# A minibinder for a CENP-V/GFA domain-containing protein

The target was a CENP-V/GFA domain-containing protein from Pseudomonadota.

Target sequence: MSEQSFASGGCLCGKVTYTLANEPARMAQCHCDHCRRSTGTGHMSLAFFKKEDVKIEGQTSSYTTTADDGAQLTRHFCPDCGSRLFGTNTSAPAIISIAVGCVDDSSWFKPQVIVYNKKKPVWDCMDESIKMFDEMPPPAPK

Starting binder sequence: SRELFEEALERMAKLFEKNPDDENAHHKMETVMMALALAETEEDYERVEEVMERRQERFEEKRRN

All structures and effects on binding described here came from computer predictions, not from measurements.

## Helices 1 and 2 and the loop beyond

E17N, in the binder's first helix, was predicted to bind worse than the starting template. The glutamate had no consistent contact with the target, and the asparagine design could not be placed reliably, so the contacts offered no explanation.

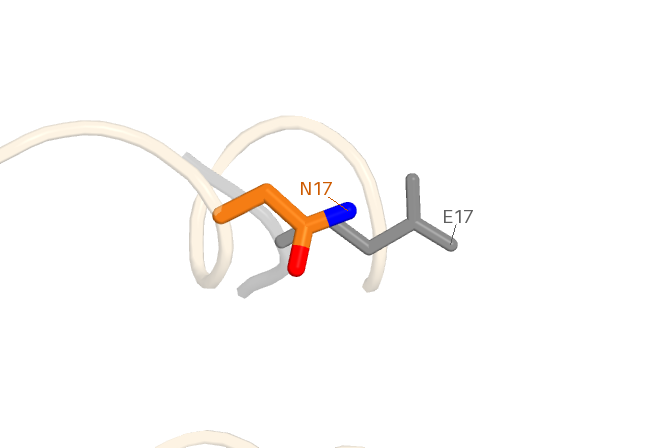
E17N, with no target residue near enough to draw; close-ups show the old side chain in gray, the new one in orange and target residues in blue. Each close-up shows one of several predicted models, with close polar atoms joined by dashes; the text goes by what most predictions agree on, which may be fewer bonds.

M34A, in helix 2, was expected to give a stronger binder and became the template. The methionine had lain against the target's F48, N89, A92 and I95, whereas alanine touched only I95. Further up the helix, binder H26 gained a hydrogen bond to target R75, and binder H27 traded its bonds to target D69 and N89 for one to T65. Removing bulk may have let the helix settle into a more favorable position.

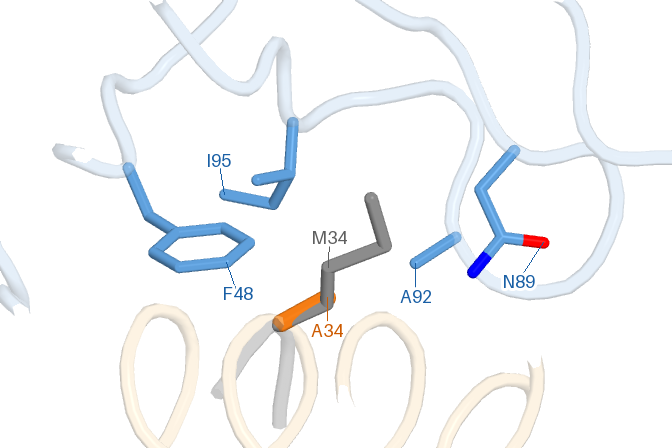
M34A with target residues F48, N89, A92 and I95.

With F16L in helix 1, the design was predicted to bind worse. The phenylalanine had rested on target M136. Leucine instead met target Y116, with a backbone hydrogen bond as well, and the whole binder shifted. Binder R11 and L15 left target S91 and D69, and binder D22 lost its salt bridge to target K118. The aromatic ring may have helped hold the binder's helices in register.

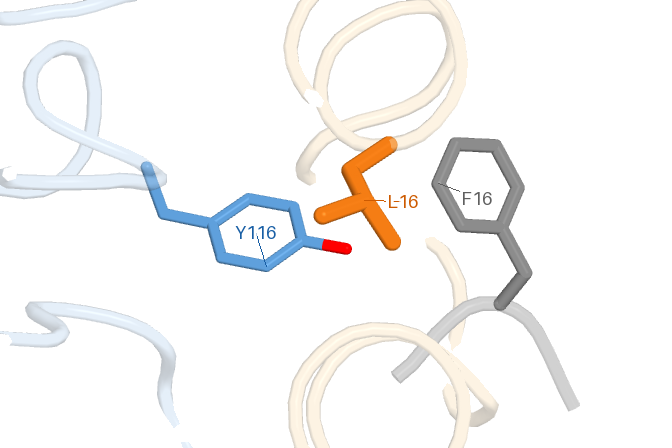
F16L with target Y116, the old binder laid onto the new pose.

T41I, in the loop between helices 2 and 3, was expected to make a far weaker binder. The threonine had no regular partner on the target, and the new design had no dependable placement. Threonine just ahead of a helix often caps it through its hydroxyl, which isoleucine cannot do, so the cost may have been to the binder's own fold.

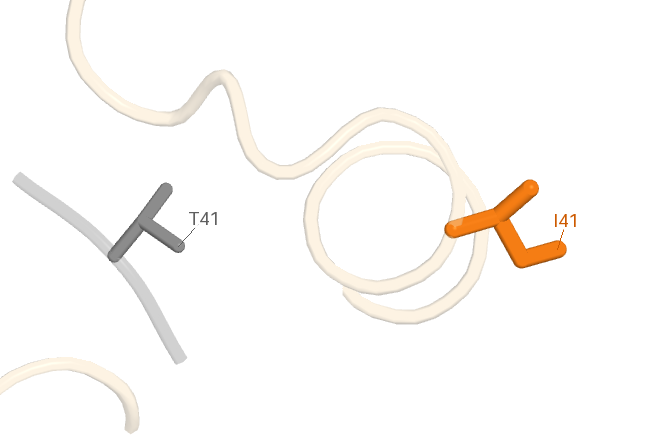
T41I laid onto the earlier design's pose, with no target residue near enough to draw.

E17N, now made on the M34A template, was predicted to bind worse. Neither side chain engaged the target consistently. Some contacts formed elsewhere, but binder D22 lost its salt bridge to target K119, and binder H26 lost its bond to target R75. Asparagine favors helices less than glutamate does, which could account for an indirect effect.

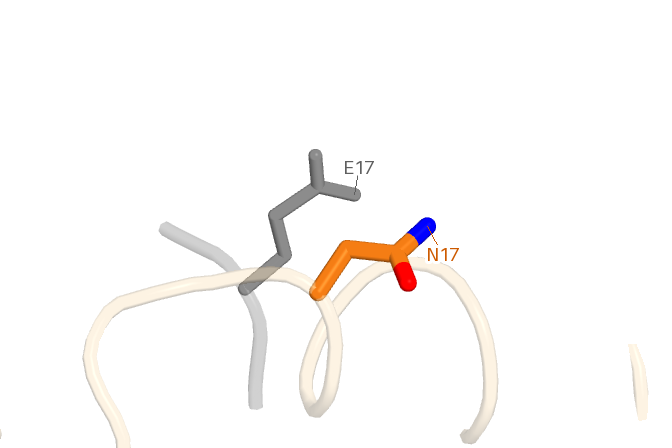
E17N, with no target residue within drawing range.

The helix 1 change L15E was predicted to bind far worse. Leucine had leaned against target D69, and with glutamate the model found no convincing arrangement of the complex. Putting a negative charge beside that aspartate, while giving up a nonpolar side chain, was a plausible cause.

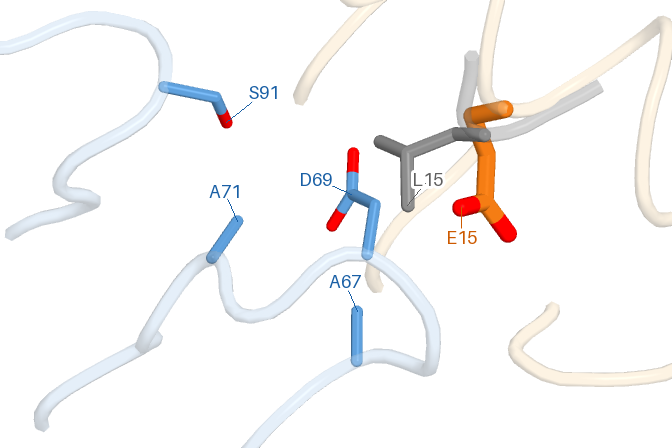
L15E with target residues A67, D69, A71 and S91.

## Around the start of helix 2

A25F, near the start of helix 2, was expected to be a weaker binder. The alanine had sat against target C32 and Y116. Phenylalanine kept both and also reached the target's C30, V115, E135 and M136, but neighboring binder H26 lost target H34 and its bond to R75. The ring probably nudged the helix out of place, costing more than the added surface was worth.

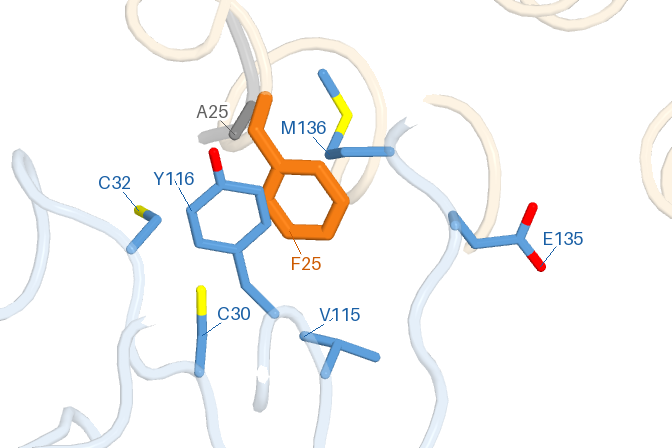
A25F with target residues C30, C32, V115, Y116, E135 and M136.

At the next position, H26N was predicted to bind about as well as the template, which was retained. Histidine had touched the target's C32, H34, C35 and L73 and hydrogen-bonded to R75. Asparagine gave up C35 but preserved the rest, including the hydrogen bond. Its amide appeared to be an adequate stand-in for the polar ring.

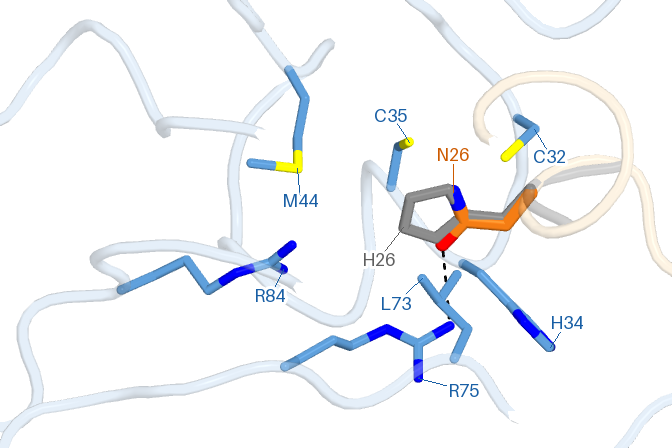
H26N with nearby target residues, including C32, H34, C35, L73 and R75.

E23K, in the loop before helix 2, left predicted binding essentially unchanged and was not carried forward. Glutamate and lysine each only grazed target H34. Tolerance of a charge reversal suggested that this side chain lay at the margin of the interface.

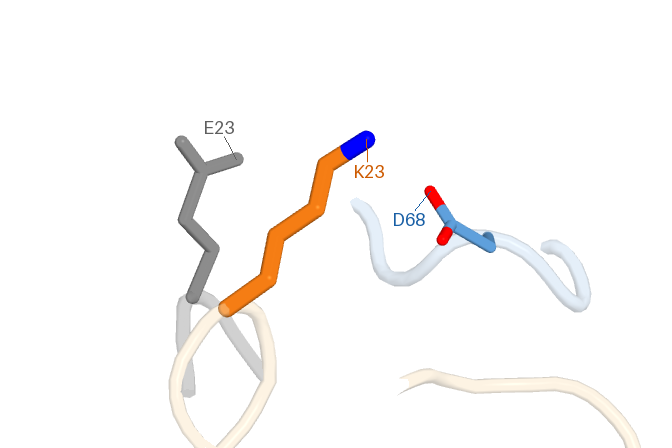
E23K with target D68.

The A25K design was predicted to bind far worse. Like alanine, lysine contacted target C32 and Y116, and it added a backbone hydrogen bond to Y116. However, binder D22 lost its salt bridges to target K118 and K119, and binder F16 left target M136. As with phenylalanine, the side chain seemed too large for the site, and a positive charge near the target's lysines may have added to the penalty.

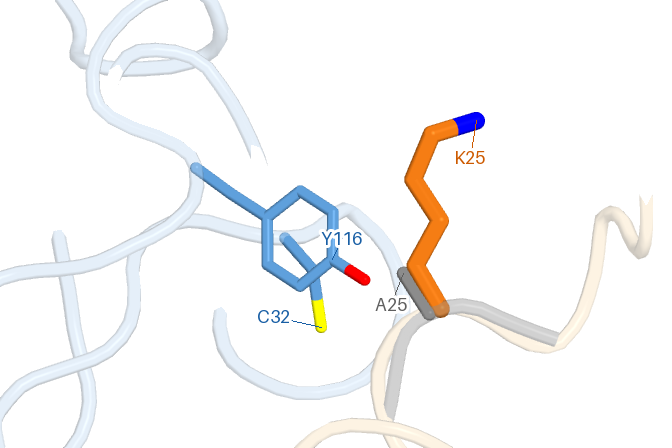
A25K with target residues C32 and Y116.

N19H, in the loop after helix 1, was expected to yield a weaker binder. The asparagine had nestled against target D68 and hydrogen-bonded to its backbone, while histidine made no lasting contact. The compact amide probably suited the geometry of this target loop better than a ring did.

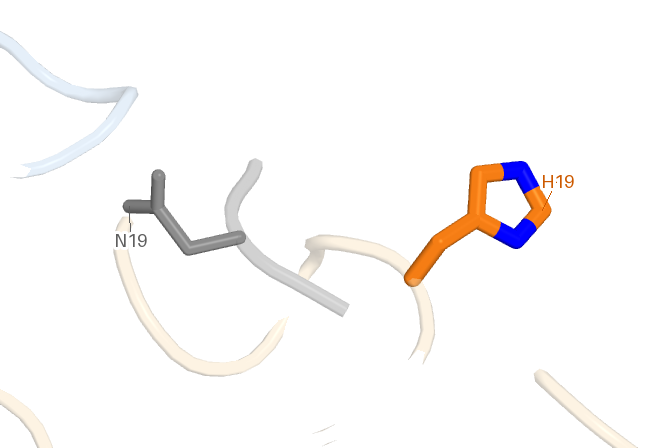
N19H, with the old binder laid onto the new pose and no target residue near enough to draw.

## The helices facing the target's Y116 and C-terminal tail

L36A, late in helix 2, was predicted to bind better and joined M34A in the template. Leucine had contacted target R26. Alanine kept that contact and also met P139 in the target's proline-rich tail. Binder V32 reached P139 too, binder M33 gained target M136 as binder F16 lost it, and binder K18 picked up target D69. The smaller side chain likely made room for the tail to lie closer to helix 2.

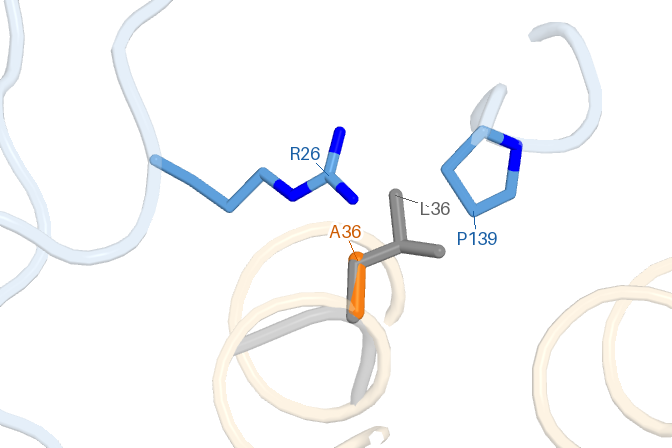
L36A with target residues R26 and P139.

On this template, F16L was expected to be a far weaker binder. Neither residue now held a contact with the target, yet the new contacts of binder K18, V32 and M33 disappeared. This again pointed to a role for the phenylalanine in supporting the binder's shape.

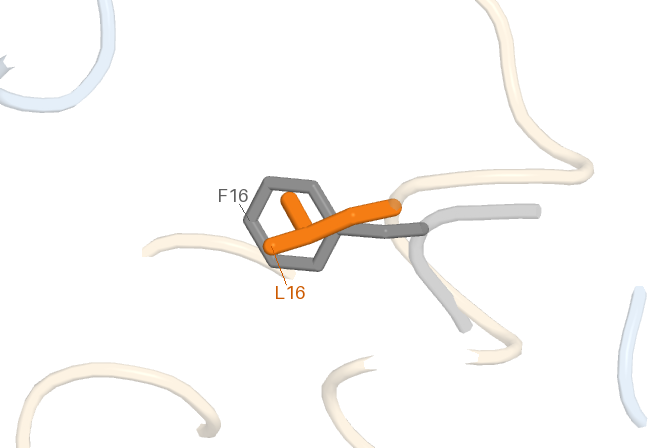
F16L, with no target residue close enough to show.

K28E, in helix 2, was predicted to bind worse. Lysine had only brushed target Y116, and glutamate formed a hydrogen bond to it. Meanwhile, binder D22 lost its salt bridge to target K118, and binder K18 parted from target D69. The new bond apparently did not make up for the disturbance around it.

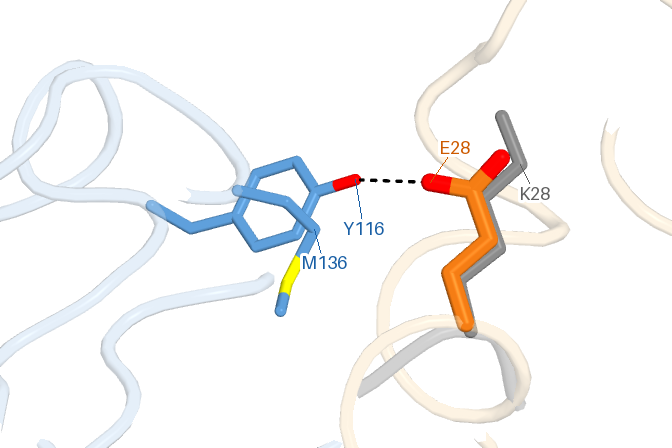
K28E with target residues Y116 and M136.

## Across the helical bundle

Y45I, in helix 3, was expected to produce a stronger binder and was added to the template. Tyrosine had hydrogen-bonded to target R26 and lain against R26, A140 and P141. Isoleucine contacted the tail at P139 and K142 instead. Binder A39 and E42 formed hydrogen bonds with target K142, and binder N19 regained its bond to the backbone of target D68. A more compact nonpolar residue seemed to let the end of the tail settle against the binder.

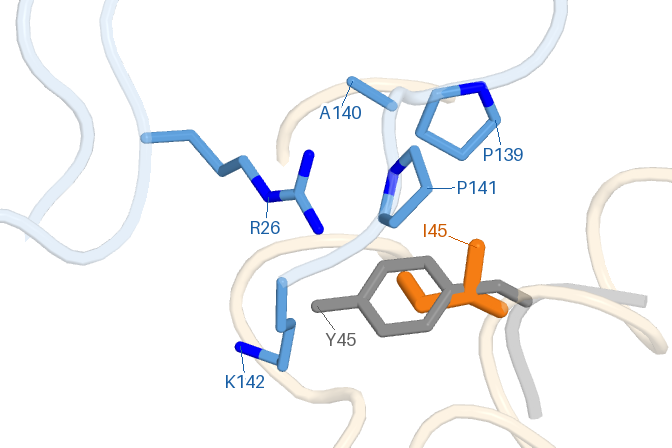
Y45I with target residues R26, P139, A140, P141 and K142.

H26I, back in helix 2, was predicted to bind far worse. Isoleucine still touched target C32, H34 and L73, but lost C35 and could not hydrogen-bond to R75. Binder N19 also lost its bond to target D68. Because asparagine had dropped C35 with little effect on an earlier template, the missing polar group was the likelier cause, perhaps together with isoleucine's branched shape.

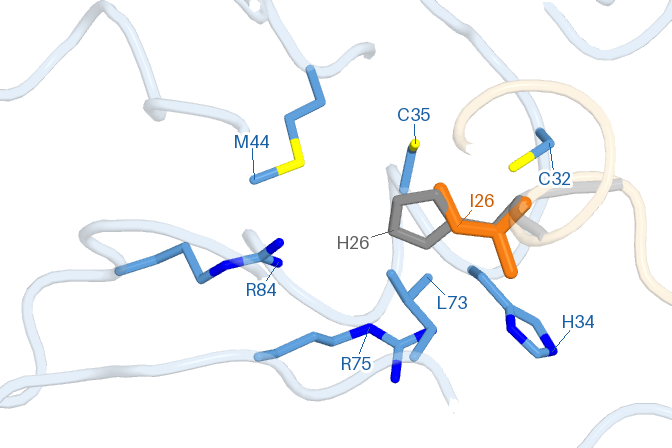
H26I with nearby target residues, including C32, H34, C35, L73 and R75.

Made on the current template, E17N was expected to be a far weaker binder. Position 17 again stayed clear of the target. Despite gains elsewhere, binder N19 lost its bond to target D68, and binder A25 left target C32. The repeated penalty was consistent with a less stable end to helix 1, though the contacts did not establish that.

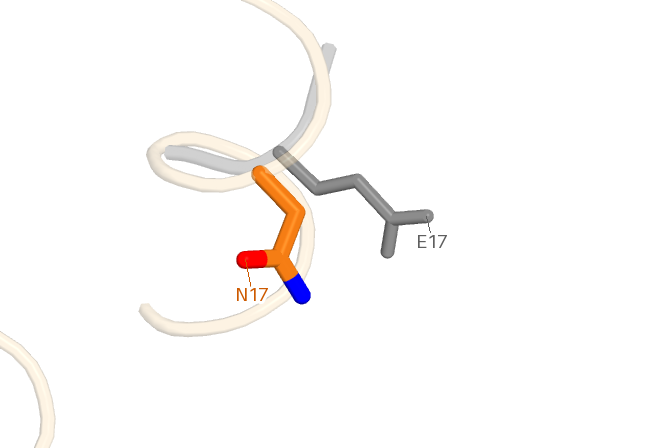
E17N, with no target residue near enough to appear.

## The whole interface

The best design was M34A + L36A + Y45I. It was predicted to bind far better than the starting design, with a confidently modelled interface.

Final binder sequence: SRELFEEALERMAKLFEKNPDDENAHHKMETVMAAAALAETEEDIERVEEVMERRQERFEEKRRN

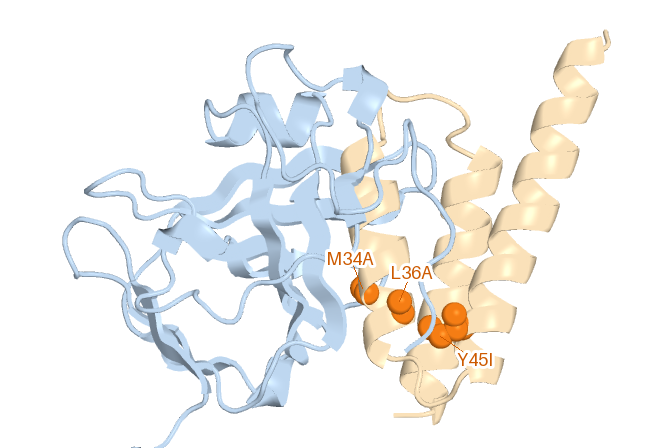
The final complex, with the target in pale blue, the binder in pale orange and the side chains that differ from the start as orange spheres.

Helix 2 carried the center of the modelled interface. The predictions favored a small residue at binder position 25, against target C32 and Y116, and a hydrogen-bonding one, histidine or asparagine, at position 26 facing target R75. Alanine was preferred over a longer side chain at position 34, beside target I95, and at position 36, beside target R26 and P139. Binder M29 and M33 supplied nonpolar contact with target L46, F48 and M136, while binder H27, E30 and T31 bonded to target T65, S97 and N89, respectively, although these binder positions were never varied.

At one edge, the predictions favored isoleucine over tyrosine at binder position 45, where helix 3 met the target's tail. At the other, they favored binder L15 and N19 against the target's D68 and D69. The salt bridge from binder D22 to target K118 also looked worth preserving, since several designs with weaker predicted binding had lost it.

The predictions argued against bulk at binder position 25, a purely nonpolar residue at 26, and glutamate at 15 or 28. They also favored keeping binder F16, E17 and T41, which probably supported the fold despite little direct contact with the target. Overall, they favored side chains compact enough to let the helices and the target's tail fit closely together while keeping the polar contacts around them.